Mutating an antibody Fv against bacterial methylmalonyl-CoA mutase

Our target is a bacterial methylmalonyl-CoA mutase, a vitamin B12-dependent enzyme, and our sequence may cover just one domain. The site spans two helices with neighbouring loops and strand residues, mixing hydrophobic side chains with charges of both signs.

Target sequence: MPKRQQRIIMAKMGLDSHDNGLRIVSKWLADSGYEVIYAGVYNSAERILQMTIEEGADAIGLSFLGGEHLHYTGKLLEMLRTHDLGHVKFFAGGIIPPADVVALKDMGVDAVFTPGAQRREILSVIGKCLGVSEDSVHEK

Starting antibody Fv: VH: QVQLVQSGAEVKKPGSSVKVSCKAFGGTFSVREISWVRQAPGQGLEWMGRILPILGITNYAQKFQGRVTLIADKSTNTAYMELSSLRSEDTAVYYCAGDGNLRGPYFFAIWGQGTMVTVSS VL: DIQMTQSPSSLSASVGDRVTITCRASQGINNNLAWYQQKPEKAPKSLIYAASTLQSGVPSRFSGSGSGTDFTLTISSLQPEDFATYYCQQRSRTSITFGGGTKVEIK

A model of the two together, with the target as the first chain:
């Protein structure tokens, strides 16, 4: 049976306007066959939750630079859980101290990407989390 | 591996307060939901409330509203449950219990060993 | 608060027996139901979450079923270590409620 196209929201939270990494990874995901819902910058947890519900997203990817990754992740995970959306996959990336990588994983984040993570690595990990083979996500 | 270790048994007089501690070892304390559950002798389990330290939020069972206060001290990885205006029917074993994480189905994956609180004159 | 009605309150059974314990929620809770085992003077221990998912290390003789308001814990062939008290627990949003418990005793 062919696998359905997976839908991923890509966003930065709060007042962080640095979106270069977000744009690059979003393009890699789109080129690989995912439906990327690009939420951009200045998102609240409430807005991302609403988008997740309205779009039926399979995953959320957040990019962090400004150091509020534990707070925004915790808030969004709690909101997802209280809305019966705990099955939605959750990815975090950006500048994240090593101790906070552990904290994010303890929280239940499915994968955390460092700034040095390569395209192949990111796509492989996301594919495994969403149950999509690398062959089926490659197009053209 | 997360473990929860509670403070020792206490004997209290009616009208006083008790503060039970629950120290977490392993994992990241601040991102874990901690609940408190009590069990009177020969009785069932009774949920009292929860705290999620990273967000600073608490929720209390209606029965305990106004008498219970849940506190988290991130510097010592310790949660506290304070119950005021104690009565003889508050005699129970008090457990702290931890969620597995902020995802997935709700259940208490991790339990403290329990703290007996006896309220007698 | 959502009330959980657990039955029976106690039962007597022999090793090898099939045991069934039920919980009913006062309103729909989807599959947000867990089962715990508690032995005397011990903290409860997680058996099943999400109504039917066995916790790691729990023997396959334990099973859970149901959704909405009616839930069942089944022990297919009772073993000596299964004599304990069993509790169901629901969580809808931030409200958590336990059933009254079912004590499983040796016949």
């Amino acid at each position: 049976m062919p696998k359905r196209q997976q839908r991923i929201i890509m966003a930065k939270m709060g007042l962080d306007s640095h979106d270069n990494g977000l744009r690059i990874v979003s393009k890699w995901l789109a080129d690989s066959g995912y439906e990327v819902i690009y939420a951009g910058v200045y998102n609240s947890a409430e807005r991302i939750l609403q988008m997740t519900i309205e779009e039926g997203a399979d995953a959320i990817g957040l990019s962090f630079l400004g150091g509020e990754h534990l707070h925004y992740t915790g808030k969004l995970l709690e909101m997802l859980r209280t809305h019966d959306l705990g099955h939605v996959k959750f990815f975090a990336g950006g500048i994240i101290p090593p101790a906070d990588v552990v904290a994010l994983k303890d929280m239940g984040v499915d994968a955390v990407f460092t700034p040095g993570a390569q395209r192949r690595e990111i796509l492989s990990v996301i594919g495994k989390c969403l149950g999509v083979s690398e062959d089926s996500v490659h197009e053209k | 591996q997360v473990q929860l270790v509670q403070s020792g048994a206490e004997v209290k007089k009616p009208g006083s307060s008790v503060k039970v501690s629950c120290k977490a070892f392993g994992g990241t304390f601040s991102v874990r939901e901690i609940s408190w559950v009590r069990q009177a002798p020969g009785q069932g389990l009774e949920w009292m409330g929860r705290i999620l330290p990273i967000l600073g939020i608490t929720n209390y069972a209606q029965k305990f509203q106004g008498r219970v206060t849940l506190i988290a001290d991130k510097s010592t990885n310790t949660a506290y449950m304070e119950l005021s205006s104690l009565r003889s029917e508050d005699t129970a074993v008090y457990y702290c219990a931890g969620d597995g994480n902020l995802r997935g189905p709700y259940f208490f994956a991790i339990w403290g060993q329990g703290t007996m609180v006896t309220v007698s004159s | 608060d959502i009330q959980m009605t657990q039955s029976p309150s106690s039962l007597s059974a022999s090793v090898g027996d099939r045991v069934t314990i039920t919980c009913r929620a006062s309103q729909g809770i989807n599959n947000n139901l867990a089962w715990y085992q508690q032995k005397p003077e011990k903290a409860p221990k997680s058996l099943i979450y999400a109504a039917s998912t066995l916790q790691s290390g729990v023997p396959s003789r334990f099973s859970g079923s149901g959704s909405g308001t009616d839930f069942t814990l089944t022990i297919s062939s009772l073993q000596p270590e299964d004599f304990a008290t069993y509790y169901c627990q629901q969580r809808s949003r931030t409200s958590i409620t336990f059933g009254g418990g079912t004590k499983v005793e040796i016949k």

Numbering runs sequentially along each chain, with no antibody scheme. Residues labelled heavy-chain or light-chain belong to the binder. Every structure and binding effect here is computed, and none is measured at the bench. Each trial mutates the best design so far, the incumbent, and is judged against it.

Trial 1. We begin with heavy-chain Leu52Val in CDR-H2, where the leucine only grazes target Glu78. In this mutant, predicted target binding is diminished, so leucine stays. No reliable pose emerges, which leaves us without contacts to explain why such a peripheral residue matters.

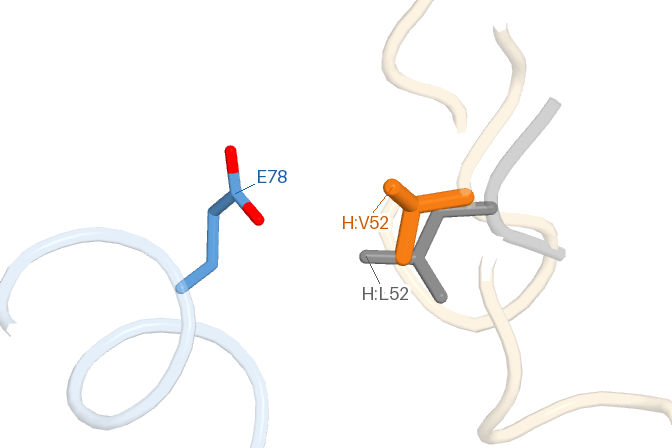
Heavy-chain Leu52Val beside target Glu78, with the old side chain gray, the new one orange and target residues blue, as in all close-ups. These views use one predicted model apiece and draw its polar contacts as dashes; only those that persist from model to model count as bonds in the text.

Trial 2. Now take heavy-chain Asn101Pro in CDR-H3. The asparagine rests against target Met107 and Gly108, and its backbone hydrogen-bonds to target Arg81. Basically, Asn101Pro pushes predicted binding downward, and we drop it. The complex is too uncertain to read, but proline restricts the backbone and lacks an amide hydrogen, so it may distort the loop.

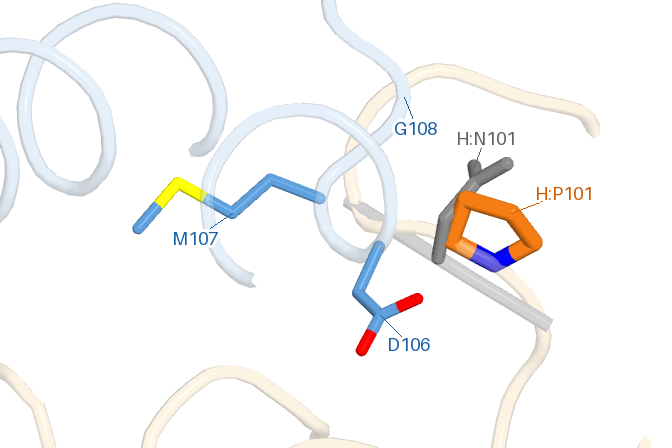
Heavy-chain Asn101Pro with target Asp106, Met107 and Gly108.

Trial 3. Next door is heavy-chain Leu102Gln. This leucine lies against target Leu77 and Met107, sharing a backbone hydrogen bond with the latter. Modelled binding under Leu102Gln is impaired, and the incumbent stands. We get no trustworthy pose, though a polar amide plausibly makes a poor partner for those two hydrophobic side chains.

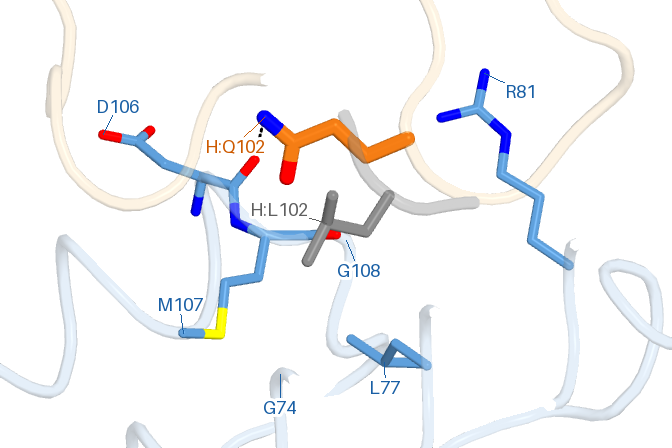
Heavy-chain Leu102Gln among target residues including Leu77 and Met107.

Trial 4. We cross to CDR-L3 for light-chain Arg93Gly, where the arginine just brushes target Thr82. Predicted binding, given Arg93Gly, stays level, so we keep the incumbent. Glycine brushes the same threonine, suggesting that the long, charged side chain contributes little here.

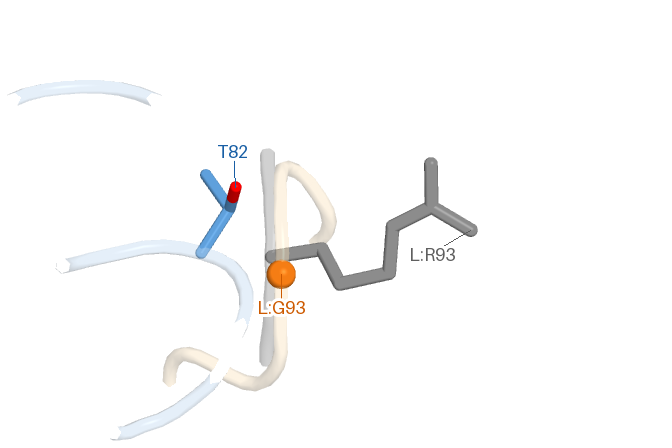
Light-chain Arg93Gly beside target Thr82.

Trial 5. Heavy-chain Ile57Val trims a CDR-H2 residue that scarcely reaches target Glu78. By the model's reckoning, this variant is as good a binder as the incumbent, which remains in place. Valine has no lasting contact with the target, so that faint touch is apparently dispensable in this design.

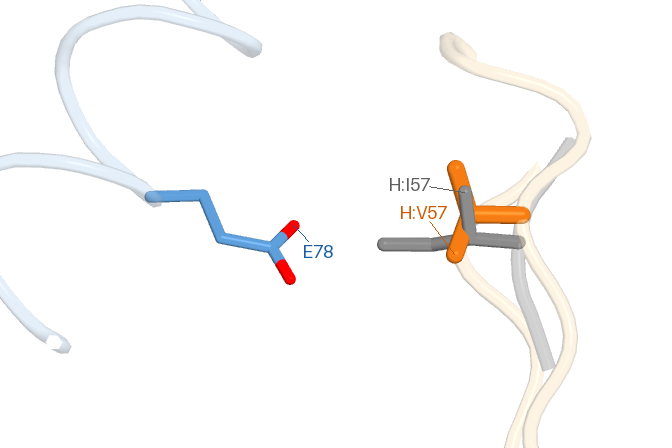
Heavy-chain Ile57Val beside target Glu78.

Trial 6. In CDR-H1 we have heavy-chain Thr28Val. The threonine sits against target Ala103 and Asp106, hydrogen-bonding to the aspartate through both side chain and backbone. As a result of Thr28Val, predicted affinity is neither gained nor lost, and threonine stays. Valine touches target Val102 and Ala103 and keeps the backbone bond. Among other shifts, salt bridges link heavy-chain Arg32 to target Asp106 and heavy-chain Glu33 to target Arg81, perhaps offsetting the missing hydroxyl.

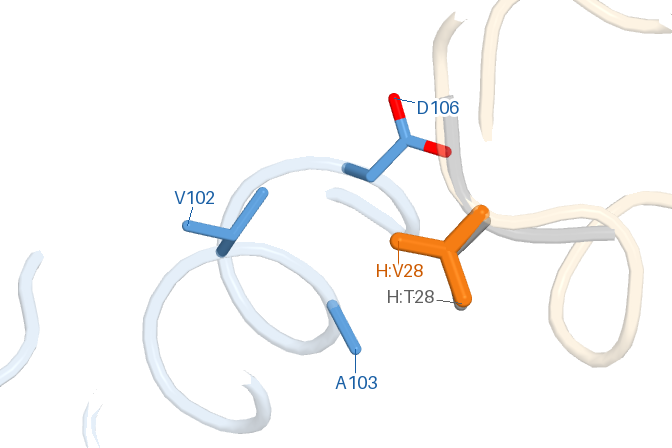
Heavy-chain Thr28Val with target Val102, Ala103 and Asp106.

Trial 7. Consider a pair, heavy-chain Leu55Met/Ile57Tyr. The leucine lies along target Gly74, Lys75 and Glu78, while the isoleucine skims that glutamate. In this mutant, computed target binding is preserved, and neither mutation is adopted. Methionine covers target His71, Gly74 and Lys75, tyrosine leans on Glu78, and light-chain Arg93 settles against target Thr82. This helix face seems to accommodate other large side chains without rewarding them.

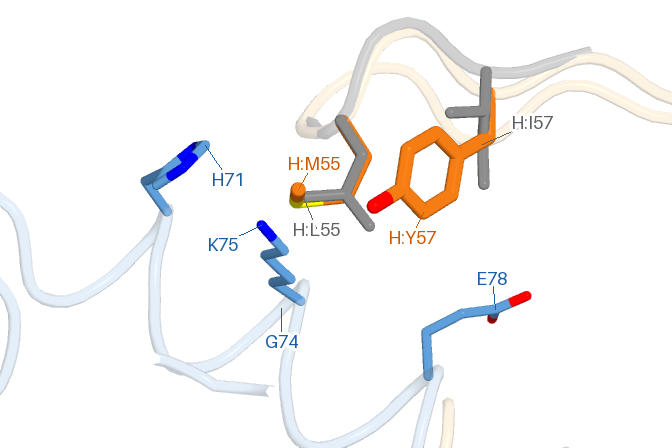
Heavy-chain Leu55Met/Ile57Tyr with target His71, Gly74, Lys75 and Glu78.

Trial 8. Heavy-chain Asn101Arg/Tyr106Leu changes two partners of target Arg81. The tyrosine presses against it, and the asparagine offers a backbone hydrogen bond while touching target Met107 and Gly108. Basically, the pair pushes modelled binding downward and is discarded. No dependable pose results. Losing an aromatic ring beside an arginine could be costly, but this trial cannot separate the two mutations.

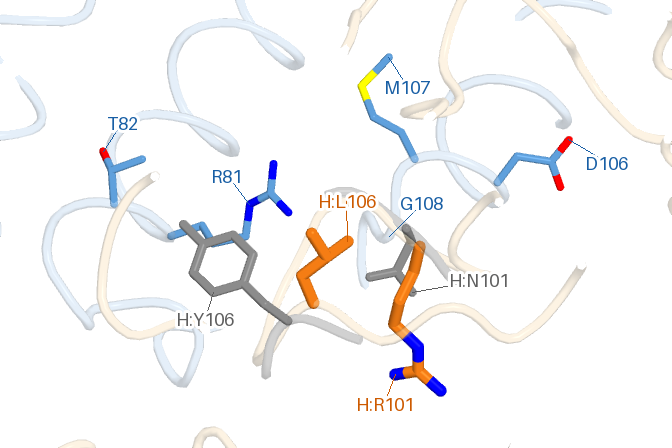
Heavy-chain Asn101Arg/Tyr106Leu with target residues including Arg81, Met107 and Gly108.

Trial 9. Heavy-chain Glu33Asp shortens a CDR-H1 acid that sits near another negative charge, target Glu78. Predicted binding under Glu33Asp is improved, and this becomes the incumbent. The aspartate, still near that glutamate, forms a salt bridge with target Arg81. That arginine loses its bond to the heavy-chain Gly104 backbone and now lies near heavy-chain Arg50. The bridge may help, but glutamate makes one in trial 6 without a net gain, so perhaps the shorter, less flexible side chain holds it more favorably.

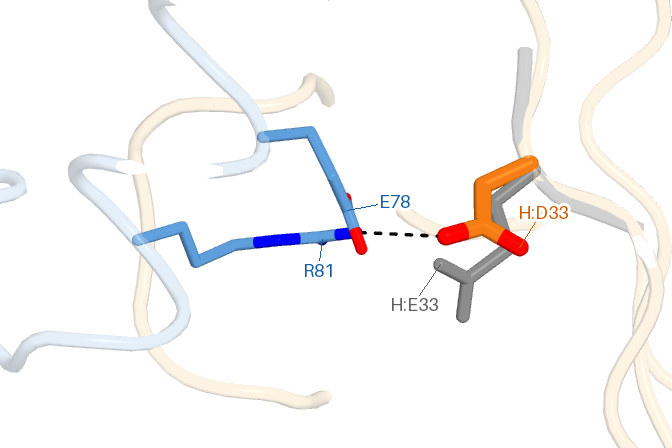
Heavy-chain Glu33Asp with target Glu78 and Arg81.

Trial 10. Heavy-chain Arg103Lys alters a busy CDR-H3 position. The arginine contacts target Leu77 and Gly108, hydrogen-bonds to the backbones of Gly86, Val88 and Gly108, and forms a salt bridge with Asp110. Expected binding, given Arg103Lys, rises, and we carry it forward. Lysine keeps all of these except the Gly108 hydrogen bond, adding packing against target Lys89, Phe90 and Asp110 and a backbone bond with Met107. Heavy-chain Ile57 also closes onto target Glu78. The compact ammonium group probably fits this oxygen-lined niche better than a broad guanidinium.

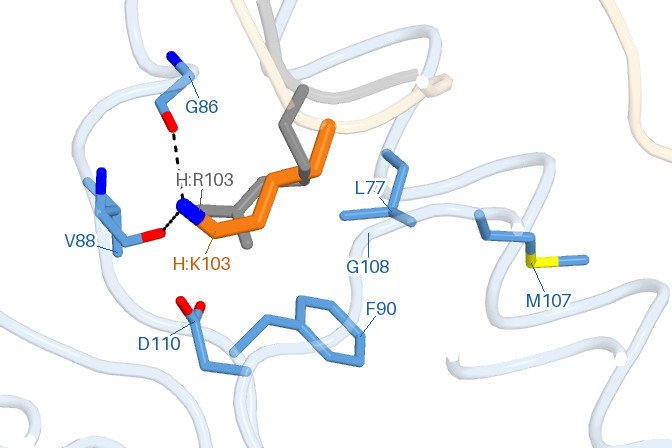
Heavy-chain Arg103Lys with target residues including Gly86, Val88, Phe90 and Asp110.

Trial 11. Heavy-chain Gly100His adds a side chain where CDR-H3 makes no persistent target contact. By the model's reckoning, the variant binds about as well as the incumbent, so glycine stays. Histidine only grazes target Asp106, presumably too lightly to matter.

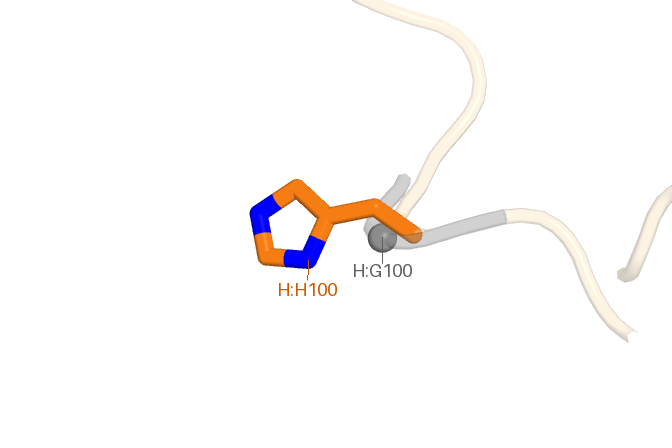
Heavy-chain Gly100His, with no target residue near enough to draw.

Trial 12. Now comes heavy-chain Ser30Ile/Asn101Arg. The serine, in CDR-H1, has no regular target partner, and the asparagine rests on target Met107 and Gly108. As a result of this pair, predicted affinity is gained, and both join the incumbent. Isoleucine brushes target Leu70, while arginine keeps the asparagine's packing partners. Elsewhere, heavy-chain Leu52 settles onto target Glu78, and light-chain Arg91 no longer holds its positive charge close to target Arg81. The benefit may be an indirect reseating of the interface, and we cannot credit either mutation alone.

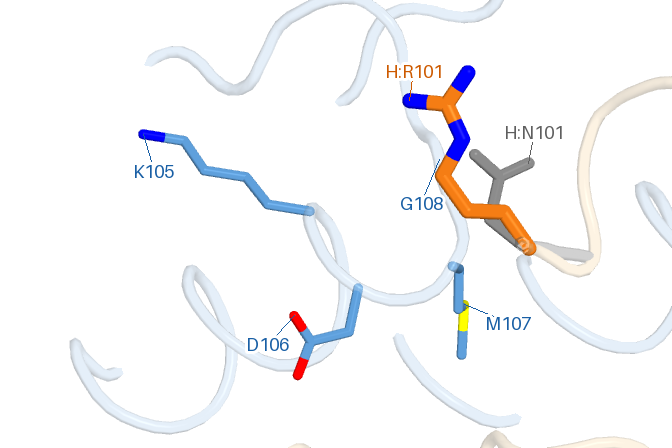
Heavy-chain Asn101Arg with target Lys105, Asp106, Met107 and Gly108.

Trial 13. Heavy-chain Tyr106Gly removes the ring lying against target Arg81. In this mutant, predicted target binding is greatly diminished, and we retain tyrosine. Glycine makes no stable contact, and packing is also lost between heavy-chain Thr28 and target Asp106, and between heavy-chain Leu52 and target Glu78. The ring likely braces the arginine, possibly through a cation-pi interaction, which would also fit the result with leucine in trial 8.

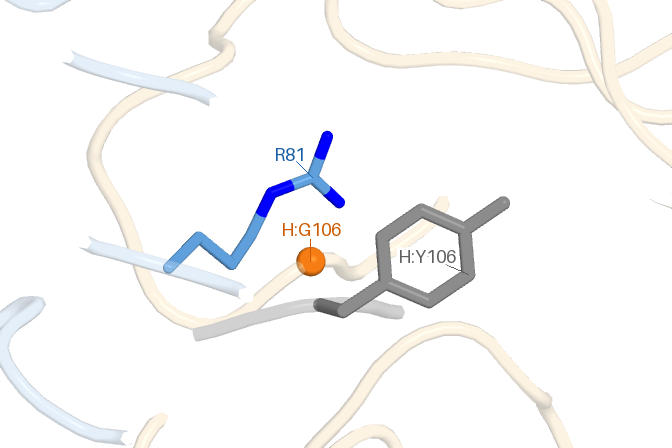
Heavy-chain Tyr106Gly beside target Arg81.

Trial 14. Take heavy-chain Thr28Ile/Arg101Asn. The threonine touches target Ala103 and hydrogen-bonds to Asp106, and the arginine covers target Met107 and Gly108. Basically, this pair pushes computed binding sharply downward, so the incumbent holds. Isoleucine keeps only the alanine contact, though heavy-chain Arg32 bridges to target Asp106 and the asparagine's backbone bonds to target Arg81. The charge of light-chain Arg91 again approaches that arginine, and heavy-chain Ile57, Leu102 and Lys103 each lose some packing. Since valine is tolerated at heavy-chain position 28, we might suspect the reversion, but isoleucine also loses a backbone bond that valine keeps. Either could contribute.

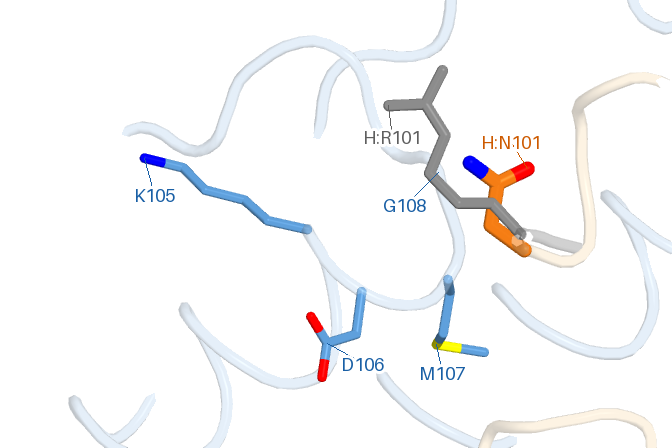
Heavy-chain Arg101Asn with target Lys105, Asp106, Met107 and Gly108.

Trial 15. Heavy-chain Gly100His returns on the present incumbent, whose glycine lightly touches target Asp106. Modelled binding under Gly100His is now impaired, and glycine remains. Histidine makes the same faint contact. Heavy-chain Arg101 and Leu102 gain contacts with target Gly108 and Met107, respectively, but heavy-chain Leu52 loses its packing on target Glu78, and the charge of light-chain Arg91 nears target Arg81. The contrast with trial 11 suggests that histidine disturbs the arrangement reached in trial 12.

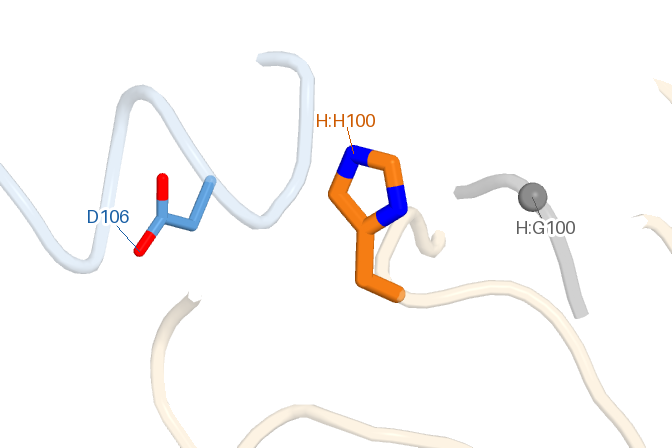
Heavy-chain Gly100His beside target Asp106, with the old binder laid onto the new pose.

Trial 16. Heavy-chain Ile54Leu/Gly100His replaces a CDR-H2 isoleucine resting on target Leu70, along with the glycine grazing target Asp106. Predicted binding, given this pair, drops, and neither is kept. Leucine still meets Leu70, while histidine finds no steady partner. Heavy-chain Leu102 gains packing on target Met107, but heavy-chain Leu52 and Ile57 lose theirs on target Glu78. Histidine alone could account for the decline, so the leucine's own effect is unresolved.

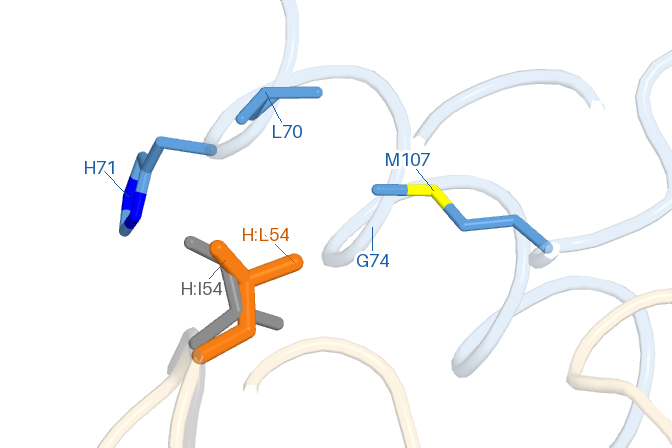
Heavy-chain Ile54Leu with target Leu70, His71, Gly74 and Met107.

Our best design is therefore the incumbent from trial 12, carrying heavy-chain Ser30Ile/Glu33Asp/Asn101Arg/Arg103Lys. It is predicted to bind far better than the starting antibody, with a confidently modelled interface.

Final design: VH: QVQLVQSGAEVKKPGSSVKVSCKAFGGTFIVRDISWVRQAPGQGLEWMGRILPILGITNYAQKFQGRVTLIADKSTNTAYMELSSLRSEDTAVYYCAGDGRLKGPYFFAIWGQGTMVTVSS VL: DIQMTQSPSSLSASVGDRVTITCRASQGINNNLAWYQQKPEKAPKSLIYAASTLQSGVPSRFSGSGSGTDFTLTISSLQPEDFATYYCQQRSRTSITFGGGTKVEIK

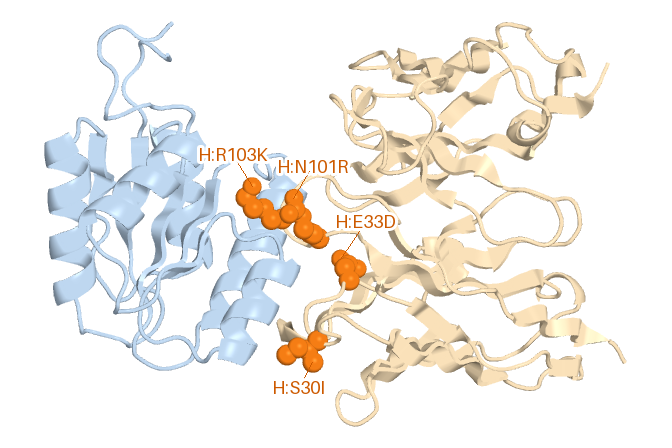
The whole final complex, with the target pale blue, the binder pale orange and side chains that differ from the start as orange spheres.

So what does this target want? The predictions favor an interface centred on CDR-H3. That means a hydrophobic heavy-chain Leu102 against target Leu77, heavy-chain Lys103 reaching target Asp110 and nearby backbone oxygens, and an aromatic heavy-chain Tyr106 against target Arg81. Short acids, heavy-chain Asp33 and Asp99, pair with that same arginine. Heavy-chain Ile30 and Arg101 are favored as a pair.

Around this centre, the favored design lays hydrophobic CDR-H2 residues along the target helix from Leu70 to Glu78, with heavy-chain Arg50 countering the glutamate. Heavy-chain Thr28 hydrogen-bonds to target Asp106, and light-chain Asn32 and Arg91 engage target Asp84. In the heavy chain, the predictions argue against valine at 52, proline at 101, glutamine at 102, histidine at 100 once Ile30 and Arg101 are present, and especially removing the ring at 106.